The binder covers a largely helical surface of a Bacillaceae shikimate kinase, along with the loops beside those helices. The surface mixes hydrophobic side chains with acidic and basic ones, and the binder is a 78-residue miniprotein.

Target sequence: MKSIYLIGFMGSGKTTVASILAKRLGLSVQDTDQMVEDYYHLPIGKIFADHGEEVFRNYEHQMLSITNQQNTVIATGGGIIESKANLSWLSDKEVVYLKTSWHEIVRRLKFDNNRPIWNDHSRDKKALLARRESKYEQASKYIIHTDNKHADEIAEEMIRLIRIDD

Starting binder: DKEIAKIIRSLIDALASGKATKSEIIHRLLDLLEQAGYKEAKKIVNSQPGVEEEDRERFLKILEEADKILYRAMEYMS

Folding the sequences together gives this model.
Amino acid sequence: MKSIYLIGFMGSGKTTVASILAKRLGLSVQDTDQMVEDYYHLPIGKIFADHGEEVFRNYEHQMLSITNQQNTVIATGGGIIESKANLSWLSDKEVVYLKTSWHEIVRRLKFDNNRPIWNDHSRDKKALLARRESKYEQASKYIIHTDNKHADEIAEEMIRLIRIDD
Amino acid sequence: DKEIAKIIRSLIDALASGKATKSEIIHRLLDLLEQAGYKEAKKIVNSQPGVEEEDRERFLKILEEADKILYRAMEYMS
């Protein structure tokens, strides 16, 4: 089957939903941010420090371009839609936007004690989500509203939507 | 907390003595900031005893720069 690309802001559950969906459909999983870090042997923050944002976007596009186009669920970085090259690549793919309200994102991320930098900058991230929302919607074939849903429920809703459009 | 304070003190001393470059300090601070966050790291820097004010001010500028880099990275990764 065609690979499924998940887009959405951090805290939208992309990685968790990708894992559950892939298990239910017998598919593989890829994560584009992890692919960048594995291939270039640097954490993304250090890529930014050493080479800057433009180089990171080029690395991100290169990893997106080598994702499996069959039988795979791809979790993408929250900024995947900021590059015109990435948008062009995704234009003929099965793209699902996991749409999560700001309030729900804040609730989910406040329980993650491993992300103190998020807590320092959460107000600025609200503005970032607001700027990206239309880009996520324009890039997606399907939109799934995630508020007050468990990852299992989101995966089931996605399977129904994709199979109906088969 | 105690481990983060020891790391911060060693980085302040390494910068002041010239044993570490600004780039090396930034790389170490990126890992620390993901773990502790900017507000806690800044609080620890300001509480270090026996640090010359010029060295403290220089290190705080580098800490702020590392935070801006990580914030920019998160803005695009998020």

Every structure and binding outcome here is computed, and none comes from an experiment. Each variant makes one change to the reference, the best design so far, and is compared with it.

## Y76→I

Does Y76→I, in the binder's fourth helix, cost any binding?

Yes, predicted binding falls. Tyrosine lies against target F48, E53, R57 and E82 and hydrogen-bonds to E53. Isoleucine keeps much of the packing and adds target F56, but loses E82 and the E53 hydrogen bond. A purely hydrophobic side chain seems a poorer match for this charged pocket.

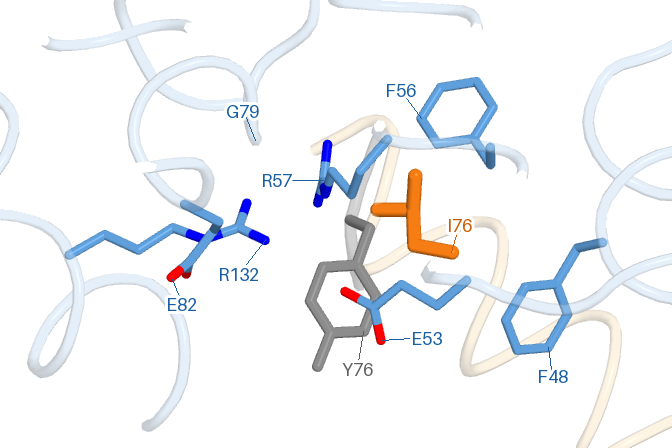
Y76→I with target F48, E53, F56, R57 and E82, showing the old side chain in gray, the new one in orange and target residues in blue. Only one of the repeated predictions is pictured each time, with dashes for its possible hydrogen bonds; the text counts only contacts that most of the models share.

## H27→Q

Up, down or flat: where does H27→Q, in the second helix, send binding?

Sharply down, by prediction. Histidine rests on target K46 and hydrogen-bonds to D50. Glutamine can also form hydrogen bonds, but this variant cannot be placed reliably on the target, so no new contacts are available to explain the drop.

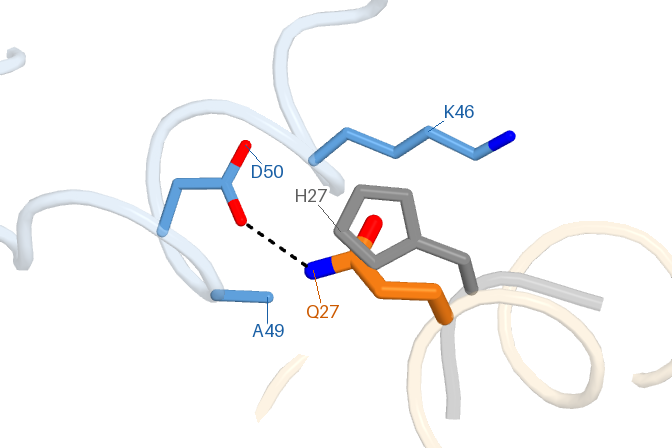
H27→Q with target K46, A49 and D50.

## H27→W

If only improvements are worth keeping, does H27→W qualify?

It doesn't; modelled binding goes down. Tryptophan offers a larger ring, yet its binding arrangement is also uncertain. Histidine's combination of a compact ring and hydrogen bonding may be what suits target K46 and D50.

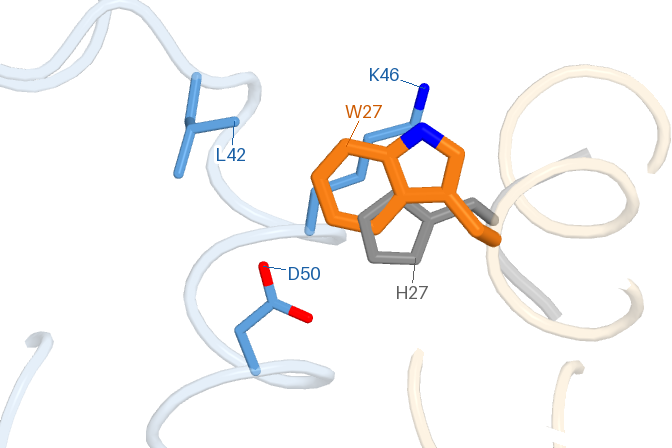
H27→W with target L42, K46 and D50.

## A73→R

Does A73→R, in the fourth helix, reduce affinity?

Yes, predicted affinity drops steeply. Alanine's methyl group sits against target F48. The arginine variant yields no dependable model of the complex, but a long, charged side chain plausibly lacks room in so close a fit.

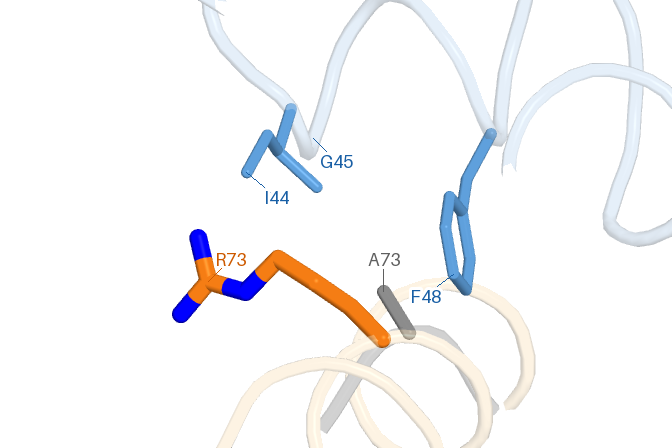
A73→R with target I44, G45 and F48.

## R72→F

What does the fourth-helix change R72→F do to binding?

It leaves computed binding about the same. Arginine leans on target F48 and forms a salt bridge with E53, while phenylalanine simply packs against both. Elsewhere, binder E34 gains a salt bridge with target R115, and binder L30 and E75 lose contacts. The bridge to E53 appears replaceable, though these other shifts may help compensate. The reference keeps arginine.

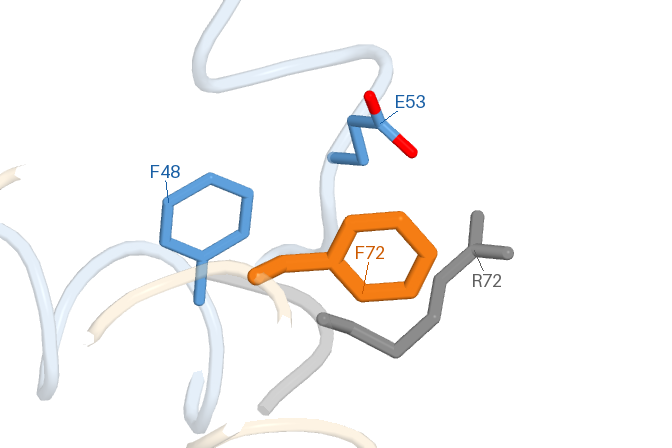
R72→F with target F48 and E53.

## S23→R

Is the S23→R variant, altered in the second helix, predicted to bind more strongly?

Yes, it is. Serine makes no lasting contact with the target, whereas arginine reaches target D50 and forms a salt bridge. Its length and positive charge probably put an idle position to use, beside the hydrogen bond from binder H27. This variant becomes the reference.

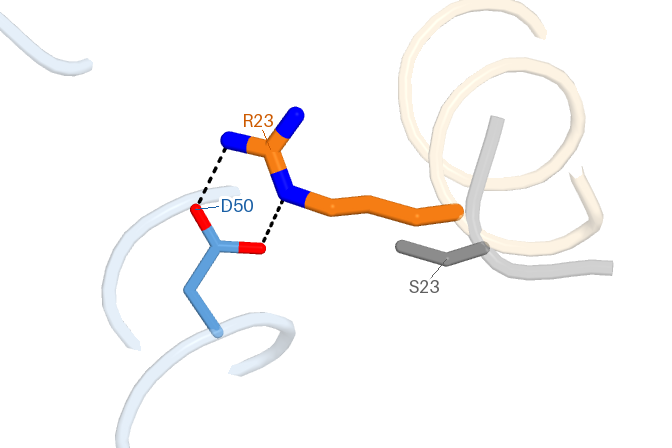
S23→R with target D50.

## Y76→K

Is there a price in binding for Y76→K?

Yes, the model predicts weaker binding. Lysine still lies along target F48, E53, F56 and R57, and replaces tyrosine's hydrogen bond to E53 with a salt bridge. It also brings positive charge close to target R57. That repulsion, together with the loss of the ring, may outweigh the new bridge.

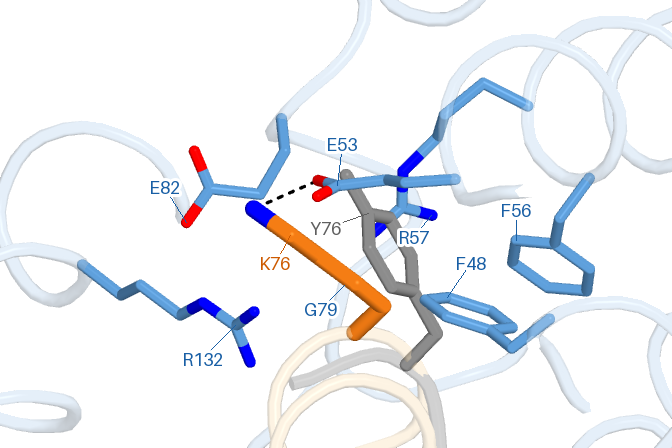
Y76→K with target F48, E53, F56 and R57.

## L30→I

Does binding go up, go down or stay flat with L30→I in the second helix?

Up, according to the prediction. Leucine touches target K46, and isoleucine touches both K46 and G45. Binder H27 also gains packing against target D50. Branching nearer the backbone may fit better against the surface that glycine leaves open. The change joins R23 in the reference.

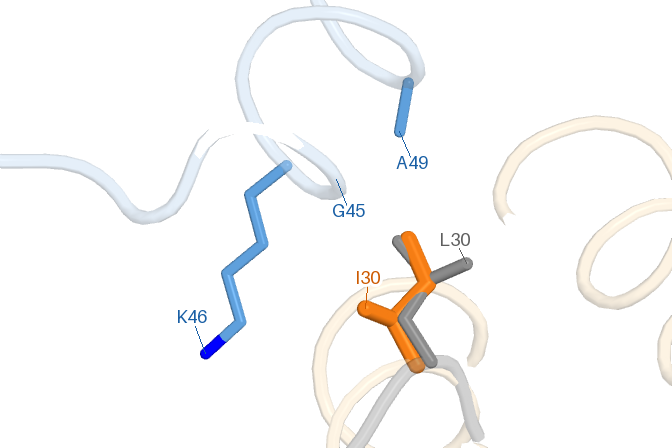
L30→I with target G45, K46 and A49.

## A36→G

On a budget that covers only gains, does A36→G in the second helix make the cut?

No, expected binding declines. Alanine only grazes target P116, and glycine has no persistent contact. Binder I30 also loses its contact with target G45. Glycine's flexibility may loosen the helix that carries both positions.

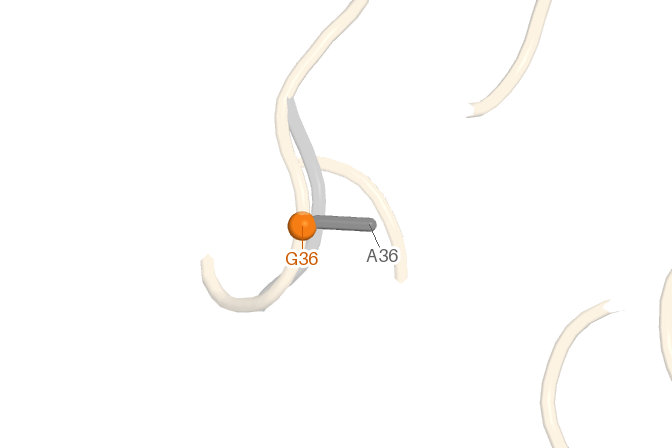
A36→G, with the old binder laid onto the new pose and no target residue near enough to draw.

## R72→E

Does R72→E lower affinity for the target?

Yes, computed affinity decreases. Glutamate still rests on target F48, but puts a negative charge beside E53, arginine's former partner. Since neutral phenylalanine is tolerated here, repulsion is a likelier cause than the missing salt bridge alone.

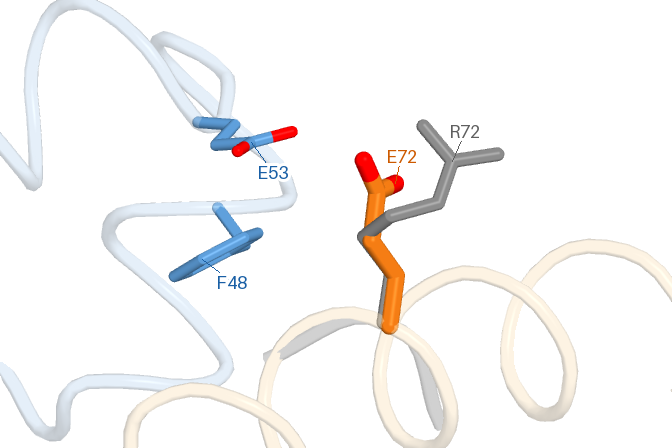
R72→E with target F48 and E53.

## A36→L

How does A36→L affect binding?

It impairs predicted binding. Despite its size, leucine only brushes target P116, as alanine does. The binder's tail gains contacts with target F9, M10 and R131, while binder H27, K39 and D67 lose contacts with target D50, D120 and H121, respectively. The extra bulk may shift how the binder sits, though the local contact explains little.

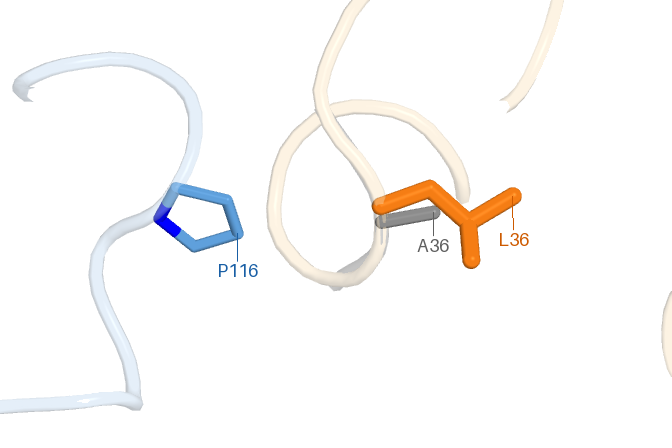
A36→L with target P116.

## K39→R

Is K39→R, in the third helix, expected to tighten binding?

No, it is expected to weaken it. Lysine packs against target D120, and arginine forms a salt bridge with it, while binder H27 loses its packing on target D50. The contacts give no clear reason for the decline, and a new salt bridge evidently does not guarantee a gain.

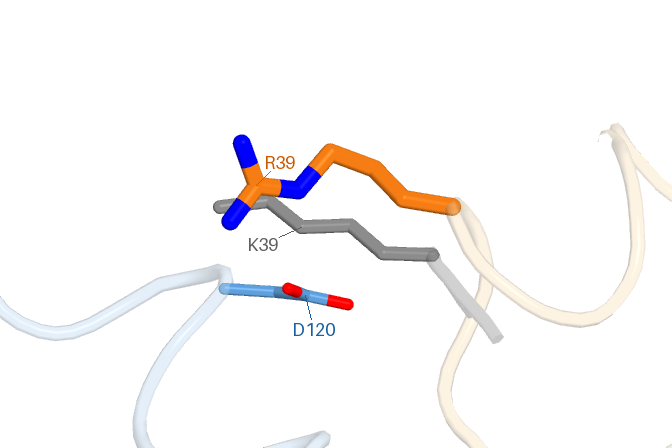
K39→R with target D120.

## L70→Q

Does L70→Q, in the fourth helix, give up any binding?

Yes, a great deal in the model. Both side chains touch target I117, but glutamine sets a polar amide against a hydrophobic partner, which probably makes the contact much less favorable. Binder H27 and Y76 also lose packing on target D50 and E82, respectively, and new contacts at the binder's tail do not make up the difference.

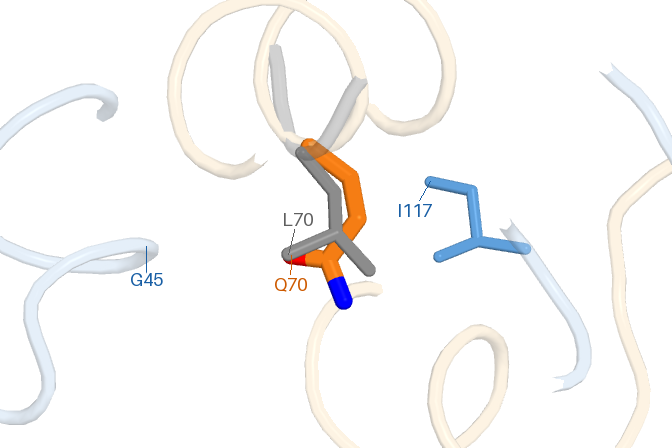
L70→Q with target G45 and I117.

## D31→K

Which way does D31→K, in the second helix, move binding?

Far down, as computed. Aspartate forms a salt bridge with target K46, whereas lysine finds no stable partner. Binder I30 also loses its contact with K46, and H27 its packing on target D50. Reversing the charge appears to unsettle this whole patch.

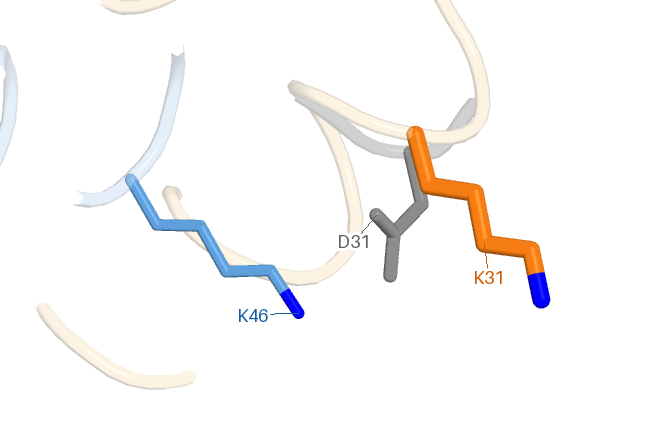
D31→K with target K46.

## Y71→S

If a variant must improve binding to earn a place, does Y71→S in the fourth helix earn one?

It does; predicted binding goes up. Tyrosine lies against target H121 and D124. Serine keeps the H121 contact and hydrogen-bonds to target K125, with a backbone bond as well. Binder E75 also gains packing and a salt bridge with K125, so removing the ring may let that lysine settle between polar partners. This variant is the new reference.

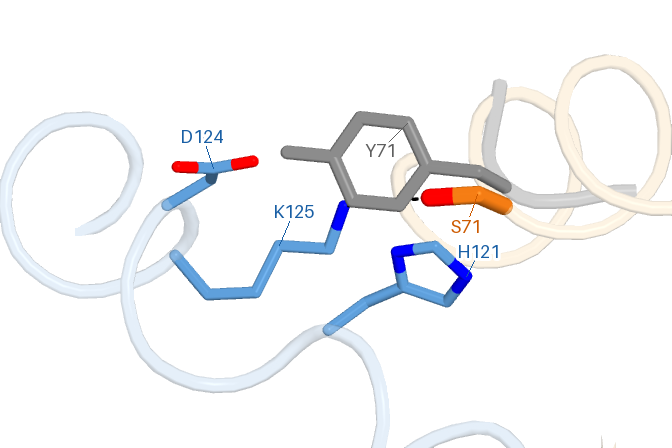
Y71→S with target H121, D124 and K125.

## Y76→D

Does affinity suffer with Y76→D?

No, modelled affinity holds about steady. Aspartate gives up tyrosine's packing on target E53, F56 and E82, but forms salt bridges with R57 and R132. It also sits near the like-charged E53, while binder R72 comes close to target R132. The new bridges may offset these drawbacks and the lost ring, compensation that isoleucine and lysine seem to lack. Tyrosine stays.

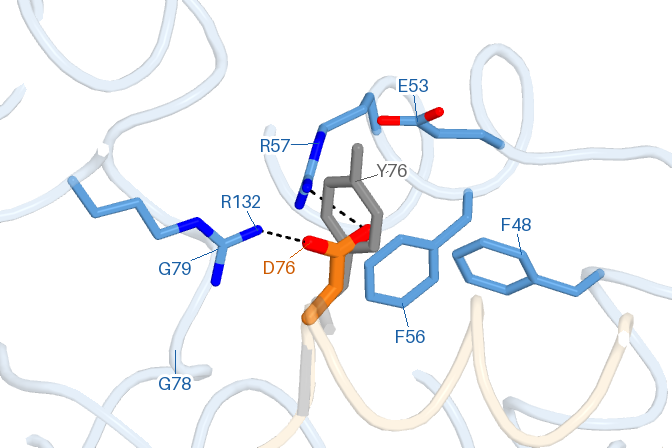
Y76→D with target F48, E53, R57 and R132.

## What the target wants

The best design carries S23→R, L30→I and Y71→S. It is predicted to bind far better than the starting binder, with a confidently modelled interface.

Final binder: DKEIAKIIRSLIDALASGKATKREIIHRLIDLLEQAGYKEAKKIVNSQPGVEEEDRERFLKILEEADKILSRAMEYMS

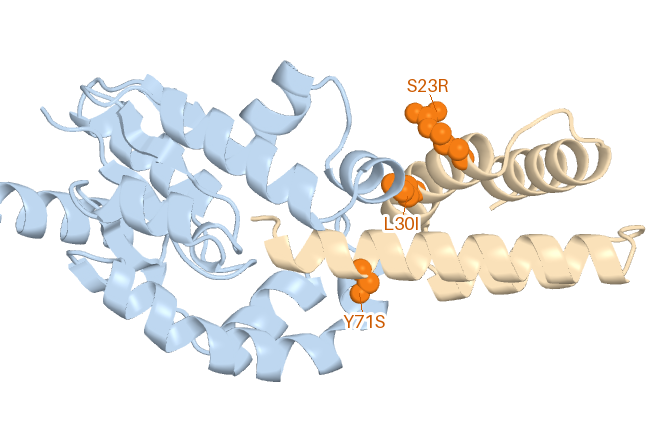
The final complex, with the target in pale blue, the binder in pale orange and the side chains that differ from the start as orange spheres.

Along the binder's second helix, the predictions favor complementary charge and close fit: arginine at 23 and histidine at 27 for target D50, isoleucine at 30 for G45 and K46, and aspartate at 31 for K46. Alanine does best among the residues tried at 36, as does lysine at 39 in the next helix.

Along the fourth helix, they favor hydrophobic leucine at 70 against target I117, compact alanine at 73 against F48, and small, polar serine at 71, which shares target K125 with binder E75. Position 72 accepts arginine or phenylalanine. Position 76 accepts tyrosine, or an aspartate that pairs with the target's arginines.

The largest predicted losses come from glutamine at 27 or 70, lysine at 31 and arginine at 73. The predictions also argue against tryptophan at 27, negative charge at 72, and isoleucine or lysine at 76.